Biochemist: What are the two sequences?

Structural biologist: The target is a DUF551 domain-containing protein from Streptococcus: MKWNKLTKRTLTDEEKELYPNCDFMWDGNTPDIGERVLVFSYGEVEVDTWEDFGANGVGFENYDDEVIYWMSLPGSPVEELE

The starting antibody Fv is: VH: QVQLVQSGAEVKKPGSSVKVSCKASGGSISFSRVSWVRQAPGQGLEWMGWIFPLDDVTNYAQKFQGRVIITADESSNTAYMELNSLKSEDTAVYYCAKETWFYTIIDGGIDIEYEVIWGQGTMVTVSS VL: DIVLTQTPLSLPVSLGDQASISCRSSQSSPQSKPRPSYHWYLQKPGQSPKLLIYKLSNRASGVPDRFSGSGSGTDFTLKISRVEAEDLGVYFCSQSYKGLTETFGAGTKLELK

Predicted structure:
Amino acid sequence: MKWNKLTKRTLTDEEKELYPNCDFMWDGNTPDIGERVLVFSYGEVEVDTWEDFGANGVGFENYDDEVIYWMSLPGSPVEELE
Amino acid sequence: QVQLVQSGAEVKKPGSSVKVSCKASGGSISFSRVSWVRQAPGQGLEWMGWIFPLDDVTNYAQKFQGRVIITADESSNTAYMELNSLKSEDTAVYYCAKETWFYTIIDGGIDIEYEVIWGQGTMVTVSS
Amino acid sequence: DIVLTQTPLSLPVSLGDQASISCRSSQSSPQSKPRPSYHWYLQKPGQSPKLLIYKLSNRASGVPDRFSGSGSGTDFTLKISRVEAEDLGVYFCSQSYKGLTETFGAGTKLELK
Repeated sequence: MKWNKLTKRTLTDEEKELYPNCDFMWDGNTPDIGERVLVFSYGEVEVDTWEDFGANGVGFENYDDEVIYWMSLPGSPVEELE
Repeated sequence: QVQLVQSGAEVKKPGSSVKVSCKASGGSISFSRVSWVRQAPGQGLEWMGWIFPLDDVTNYAQKFQGRVIITADESSNTAYMELNSLKSEDTAVYYCAKETWFYTIIDGGIDIEYEVIWGQGTMVTVSS
Repeated sequence: DIVLTQTPLSLPVSLGDQASISCRSSQSSPQSKPRPSYHWYLQKPGQSPKLLIYKLSNRASGVPDRFSGSGSGTDFTLKISRVEAEDLGVYFCSQSYKGLTETFGAGTKLELK
């Protein structure tokens, strides 16, 4: 199984307009909006959802640590097409 | 089968420092949190902080910020806790705990389990 | 800062009794994300603590089914359906908040009458 590593980066000027209440964006290969995935965050493993929170940014519902890993769940639309 | 073995008891003078080691066997510390928790005589448990060795990330309880240093050496599978500027109220048993989350892919989903393995504790006595 | 309040602090029992220990978190909103994780530990005399229940209601490996956990909001409970001699010791609740901090309750001593 392959974990995707995400880290935080500063916003672009365009992103600052889209996400006025957020001071970072995720750098790396991200899940799709609404996708449920397996998350590994500072040793904790849990299923979480990648969401668009509007002005508050884009990211996981329950995790916003500086470094997060994720992988697709079995049976997701993306995995089944593979 | 995972075991944590801590370094031996220490007697220290006020103002000095102590560094306690915590060696893991039967499982790697790299993908786990290693927490340090102390217990003064007759008292409860007090969390001091943790390290996540994979990313070399530490987090300390506010009470110990500036006095505690938690490190890990992945090659020796050992975590360390150093407490500086010791006072008599730092007399306690110091524990390390390895917190690990496991997952298993099963029919129709993921099964997630949590394991916490504690070291045997290290008595640190601070007296003049 | 988060405070966990355990009740009672001392629980005298006879073997075979049902026992119940409560824990309340001072967190003002249980709906804040990330949600906290709640755990229970047992420390027998002269031993290191041992995980009993994690994330409110999940028994750790090797923990007998006479132990159960439950909770709602900021209140959570550990129950022992029939106390055995090996269950005696001090029980601690804990809360992990945002995955960053951990707090322990003051402990409940389960002891023979």

Numbering is sequential along each chain. Antibody residues carry VH or VL, and unprefixed ones belong to the target. Every structure and outcome here is computed, with no affinity measured.

Biochemist: Where does the antibody sit?

Structural biologist: VH covers the strands and turn from L38 to E46, plus nearby W3, V67, Y69, L73 and P74. VL meets E44, E46 and the loop at E61 and N62. This design is our first reference.

Biochemist: Take VL K33R with VL K98P. The first lysine, in CDR-L1, rests against E61; the second, in CDR-L3, grazes D65.

Structural biologist: Predicted affinity is essentially unchanged, so the reference stays. The arginine forms a salt bridge with D64 and the proline meets Y63, apparently an even trade.

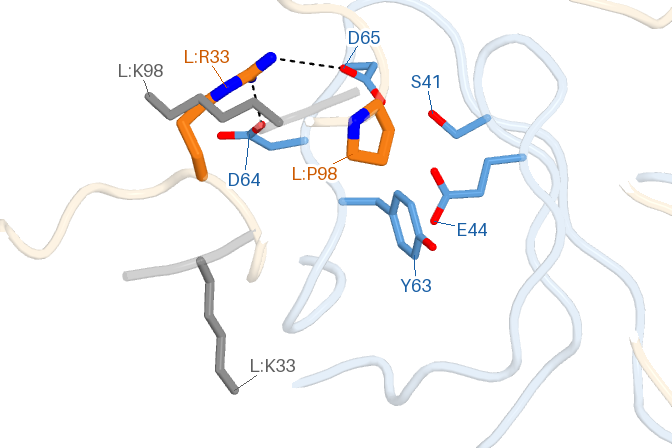
VL K33R and VL K98P near Y63, D64 and D65, with old side chains gray, new ones orange and target residues blue. Dashes in these pictures mark polar contacts in a single prediction; the text follows the consensus of the predictions, so the two can differ.

Biochemist: What about VH F52W with VL P34R, S37K and K98P? VH F52, in CDR-H2, covers F40, Y42 and G43. VL P34 touches N62, while VL S37 and VL K98 brush E44 and D65 respectively.

Structural biologist: This mutant is predicted to bind more tightly and becomes the reference. The tryptophan also reaches S41 and Y69. VL R34 hydrogen-bonds to S41 and the N62 backbone, lies against Y63, and pairs with E44 and D65. VL K37 also pairs with E44, while the proline makes no lasting contact. A broader ring and positive charge facing acidic residues plausibly help, though no edit is isolated.

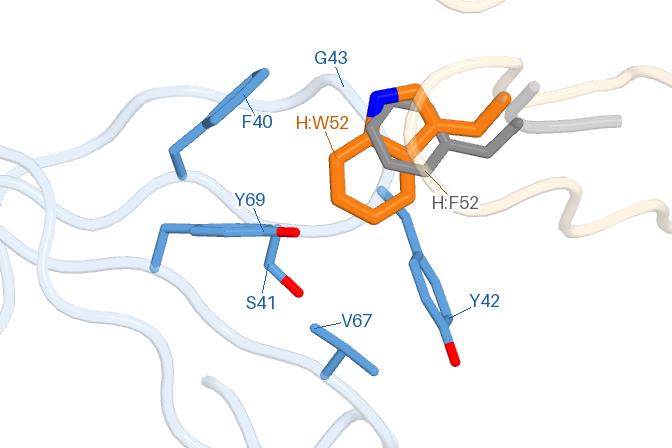
VH F52W beside F40, Y42 and Y69.

Biochemist: In CDR-H3, VH F102 skims V45, and VH Y103 lies across L38, V45 and M71. What do VH F102L and Y103K do?

Structural biologist: They are predicted to impair binding. Neither new residue holds a contact, the pose shifts, and VH F31 leaves F40. Lysine probably suits that hydrophobic patch poorly.

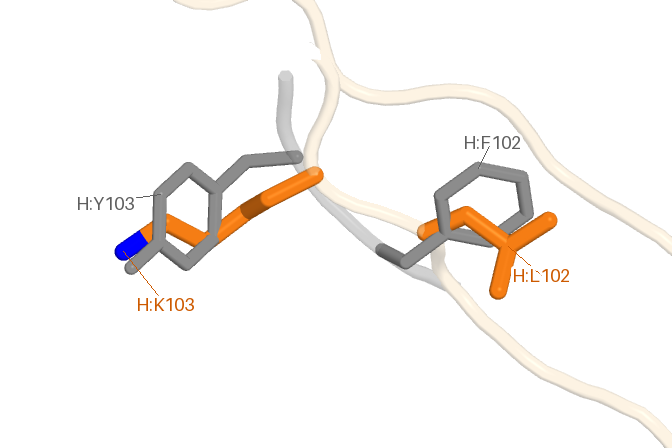
VH Y103K and VH F102L, with no target residue near enough to draw.

Biochemist: And VH R33N, F102Y, Y103R and I105V? Besides those same aromatics, this replaces CDR-H1's arginine, which touches Y42 and pairs with E44, and an isoleucine against P74.

Structural biologist: Predicted affinity is far lower, and no reliable pose emerges. Losing a salt bridge while bringing charge to the hydrophobic patch could explain it.

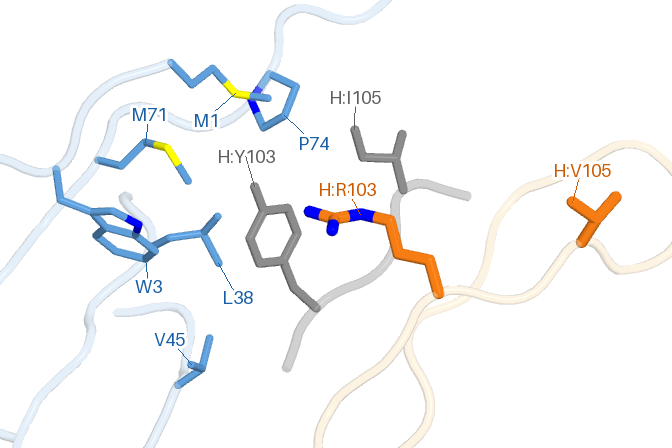
VH Y103R and VH I105V near L38, V45, M71 and P74.

Biochemist: Suppose we make VH W52T and VL R34K, replacing the ring over F40 to G43 and the arginine linking S41, E44 and D65.

Structural biologist: The mutant is predicted to bind more weakly. Threonine touches only Y42, and lysine keeps only the D65 salt bridge. Charge alone seems unable to reproduce arginine's network, though the lost ring may matter too.

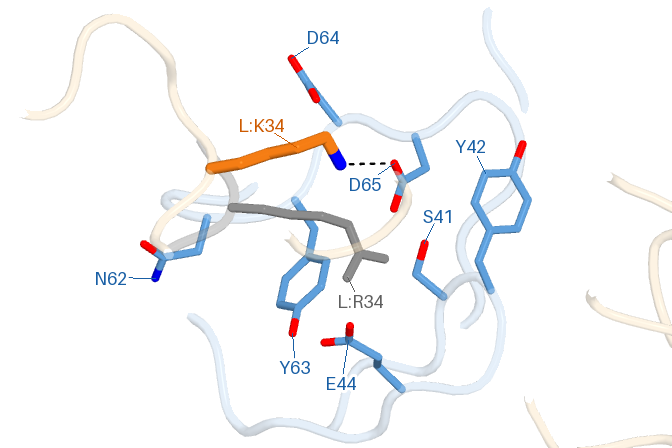
VL R34K near S41, E44 and D65.

Biochemist: How about VH L54I, where leucine leans on Y69, with VL R34E at that same arginine?

Structural biologist: Predicted affinity is lower. Isoleucine contacts F40 instead, and glutamate finds no stable partner, probably repelled by E44 and D65.

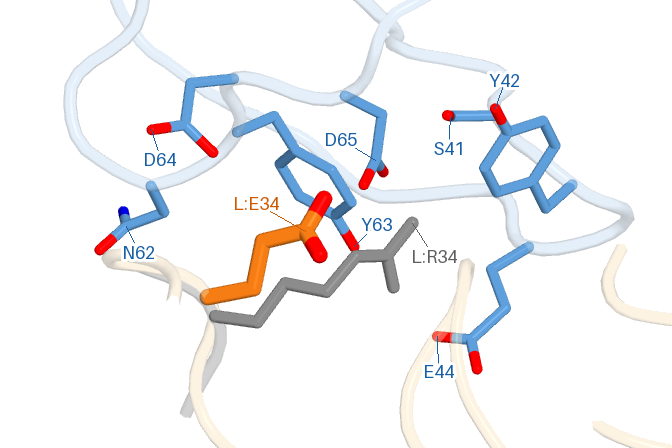
VL R34E near E44, D64 and D65.

Biochemist: Consider VH F31W, F102H, Y103G and I110F. The old residues meet F40, the edge of V45, the L38 patch and P74, respectively.

Structural biologist: These are predicted to impair binding severely, leaving the pose uncertain. Glycine removes a well-packed ring, and the larger aromatics may crowd their sites.

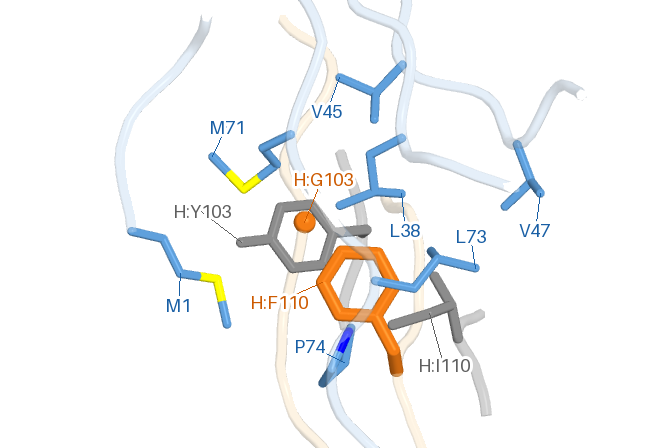
VH I110F and VH Y103G near L38, M71 and P74.

Biochemist: What of VH D55L, W101H and I112Y with VL L100M? VH D55 hydrogen-bonds to Y69, VH W101 covers E44 and V45, VH I112 covers V45 and E46, and VL L100 has no regular partner.

Structural biologist: The mutant is predicted to bind far more weakly, with no dependable placement. Disturbing both contacts around V45 is one possible cause.

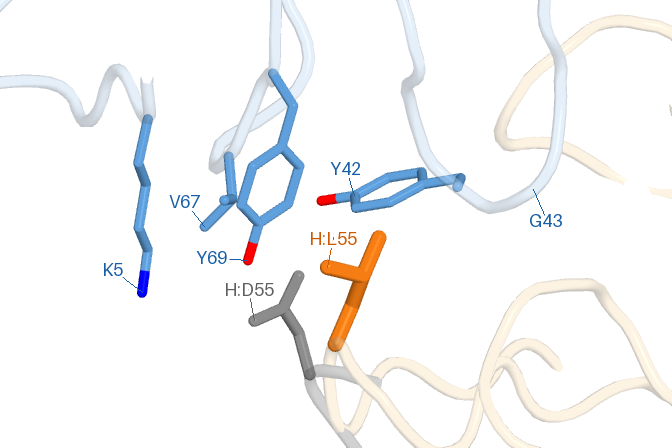
VH D55L near K5, V67 and Y69.

Biochemist: And VH D55L with VH I110V, replacing the aspartate at Y69 and the isoleucine at P74?

Structural biologist: Predicted affinity is higher, making this the reference. Leucine gives up the hydrogen bond but settles against V67, and valine touches both L73 and P74. Better hydrophobic fit may explain it, and the leucine alone seems unlikely to account for the previous result.

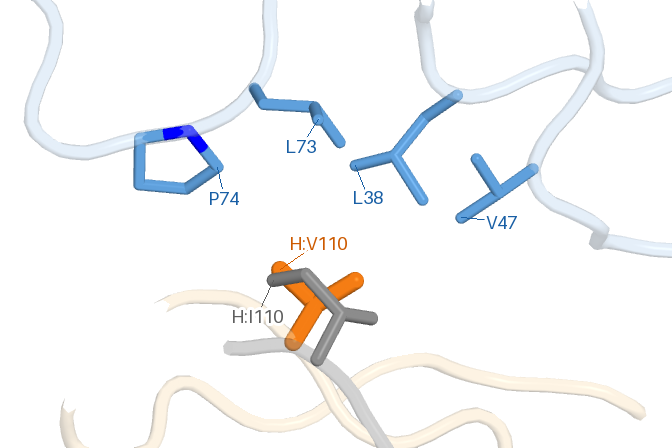
VH I110V beside L73 and P74.

Biochemist: What happens with VH F31N and F102Y, whose old rings rest on F40 and skim V45?

Structural biologist: Predicted affinity is much lower. Neither replacement stays in contact, and VH Y103 loses M71. A small polar amide is probably a poor partner for F40, though the tyrosine may contribute.

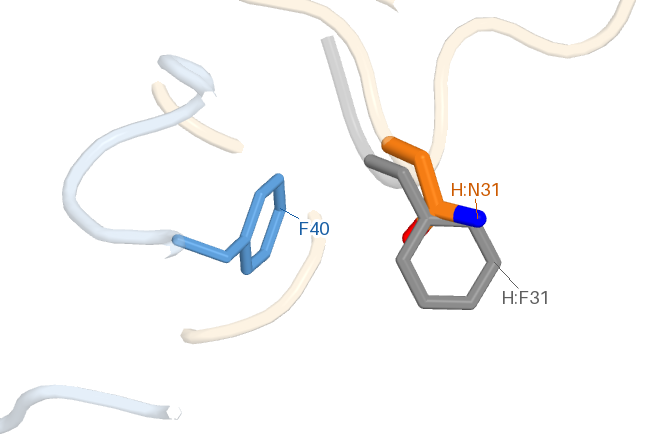
VH F31N near F40.

Biochemist: Take VL R34N and G99S. The arginine still links S41, E44 and D65; the glycine has no persistent contact.

Structural biologist: The pair is predicted to impair binding. Asparagine retains only the backbone bond to N62. Serine hydrogen-bonds to D65, apparently too little to replace the salt bridges.

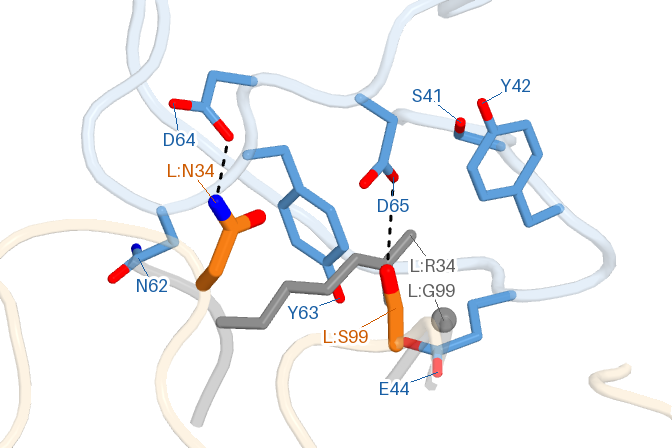
VL R34N and VL G99S near E44, N62 and D65.

Biochemist: How do VH F31Y, R33T and V110M fare with VL K55R? The old residues engage F40; Y42 and E44; L73 and P74; and, by a salt bridge, E46.

Structural biologist: Predicted affinity is far lower, without a trustworthy pose. Threonine cannot supply the E44 salt bridge, but any of these edits could be responsible.

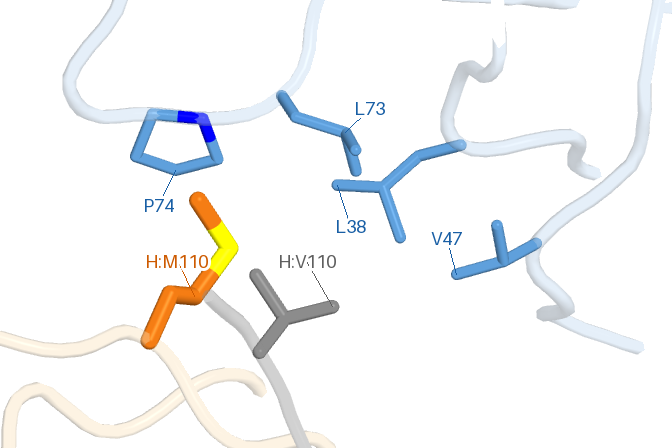
VH V110M near L38, L73 and P74.

Biochemist: And VH F31L, R33P and T104D with VL R34G? That replaces the ring on F40, both arginines at E44, and a threonine without lasting contacts.

Structural biologist: This mutant is predicted to bind much more weakly, and its placement is unresolved. It likely suffers from shedding positive charge and adding negative charge against an acidic target.

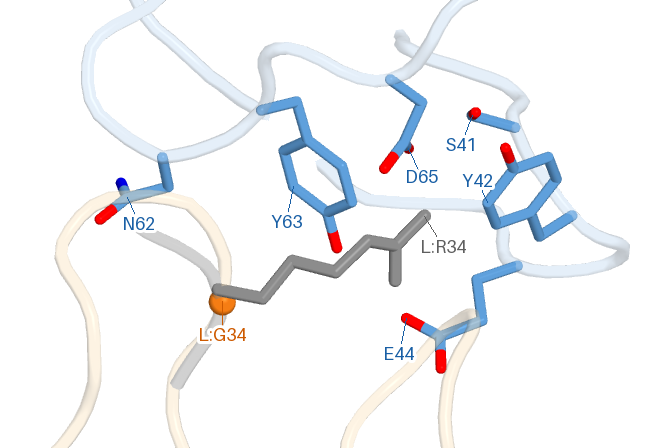
VL R34G near S41, E44 and D65.

Biochemist: What about VH F102I and I112Y? The phenylalanine skims V45, and the isoleucine sits against V45 and E46.

Structural biologist: They are predicted to impair binding sharply, with no convincing pose. Tyrosine may be too bulky there, or VH F102 may support the loop's shape; the contacts cannot settle it.

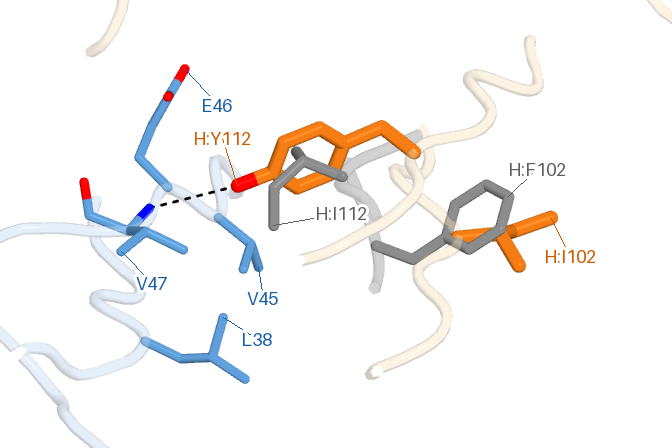
VH I112Y and VH F102I near V45 and E46.

Biochemist: Consider VL R34L, at the arginine joining E44 and D65, with VL S96G, at a serine that holds no target contact.

Structural biologist: Predicted affinity is much lower. Leucine merely brushes N62 to D64, VL K33 loses contacts there, and glycine adds none. A hydrocarbon likely leaves this polar site unsatisfied.

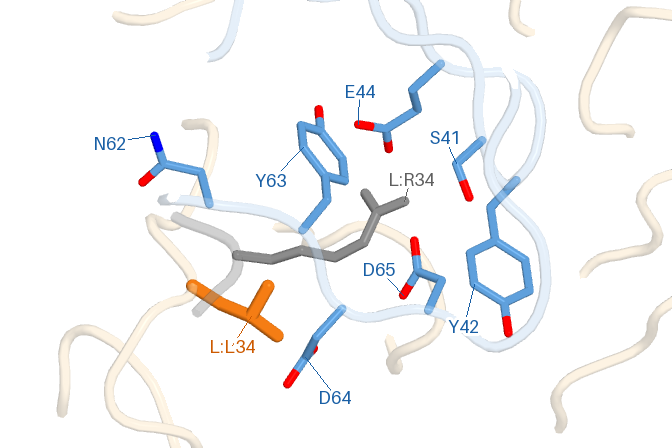
VL R34L near N62, Y63 and D64.

Biochemist: And VL R34Y with VL R35H, replacing that bridging arginine and its neighbor, which hydrogen-bonds to N62?

Structural biologist: The mutant is predicted to bind more weakly. Tyrosine lies along N62 to D64 and hydrogen-bonds to D64, while histidine only grazes N62. The new bonds apparently cannot offset the lost charges.

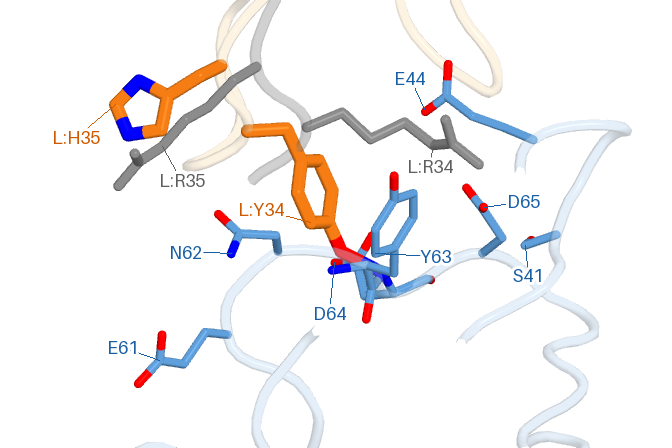
VL R34Y and VL R35H near N62, Y63 and D64.

Biochemist: What do VH R33Y and VL S96L do? The arginine meets Y42 and E44; the serine has no consistent partner.

Structural biologist: Predicted affinity is far lower, and no pose is secure. Tyrosine forfeits the salt bridge, though the leucine might also disturb CDR-L3.

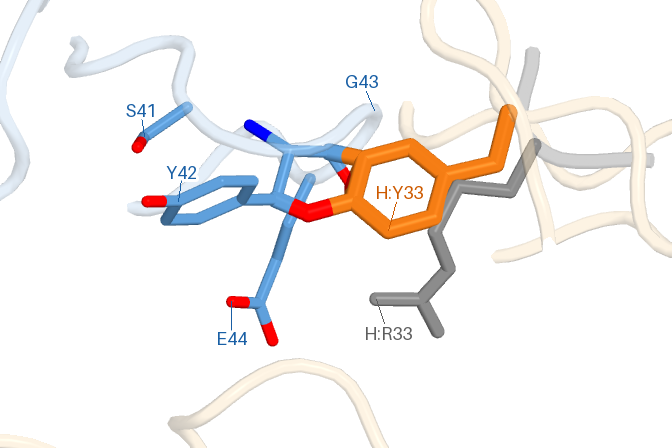
VH R33Y near Y42 and E44.

Biochemist: How about VH L55E and VL P98D? The leucine rests on V67, and the proline has no sustained contact.

Structural biologist: They are predicted to improve binding, giving a new reference. Glutamate keeps V67, hydrogen-bonds to Y69 and forms a salt bridge with K5, which the shorter starting aspartate does not. That probably explains the gain, since VL D98 holds no contact, but the edits are not separated.

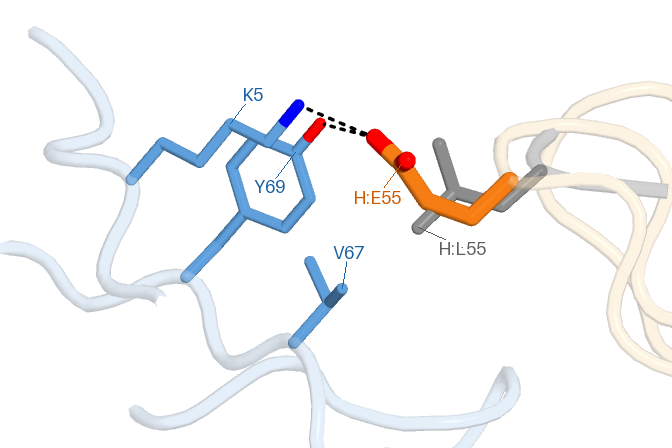
VH L55E beside K5, V67 and Y69.

Biochemist: Which design comes out best?

Structural biologist: That one, with a confidently modelled interface and much higher predicted affinity than the start. It carries VH F52W, D55E and I110V, and VL P34R, S37K and K98D.

Its sequence is: VH: QVQLVQSGAEVKKPGSSVKVSCKASGGSISFSRVSWVRQAPGQGLEWMGWIWPLEDVTNYAQKFQGRVIITADESSNTAYMELNSLKSEDTAVYYCAKETWFYTIIDGGVDIEYEVIWGQGTMVTVSS VL: DIVLTQTPLSLPVSLGDQASISCRSSQSSPQSKRRPKYHWYLQKPGQSPKLLIYKLSNRASGVPDRFSGSGSGTDFTLKISRVEAEDLGVYFCSQSYDGLTETFGAGTKLELK

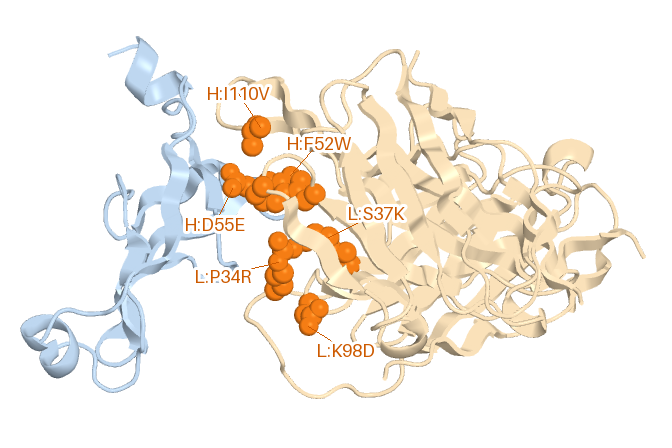
The final complex, with the target pale blue, the binder pale orange and side chains differing from the start as orange spheres.

Biochemist: So what does this target want?

Structural biologist: Allowing that edits always come in groups, the predictions favor aromatics at VH 31 and 52 around F40 and Y42, and at VH 101 and 103 around V45, L38 and M71. They favor keeping VH F102, with compact aliphatic residues at VH 110 and 112. The acidic surface at E44, E46 and D65 suits arginines at VL 34 and VH 33 and lysines at VL 37 and 55, while K5 suits glutamate at VH 55. They disfavor replacing either arginine, putting charge on the L38 patch, or adding bulk at VH 110 and 112.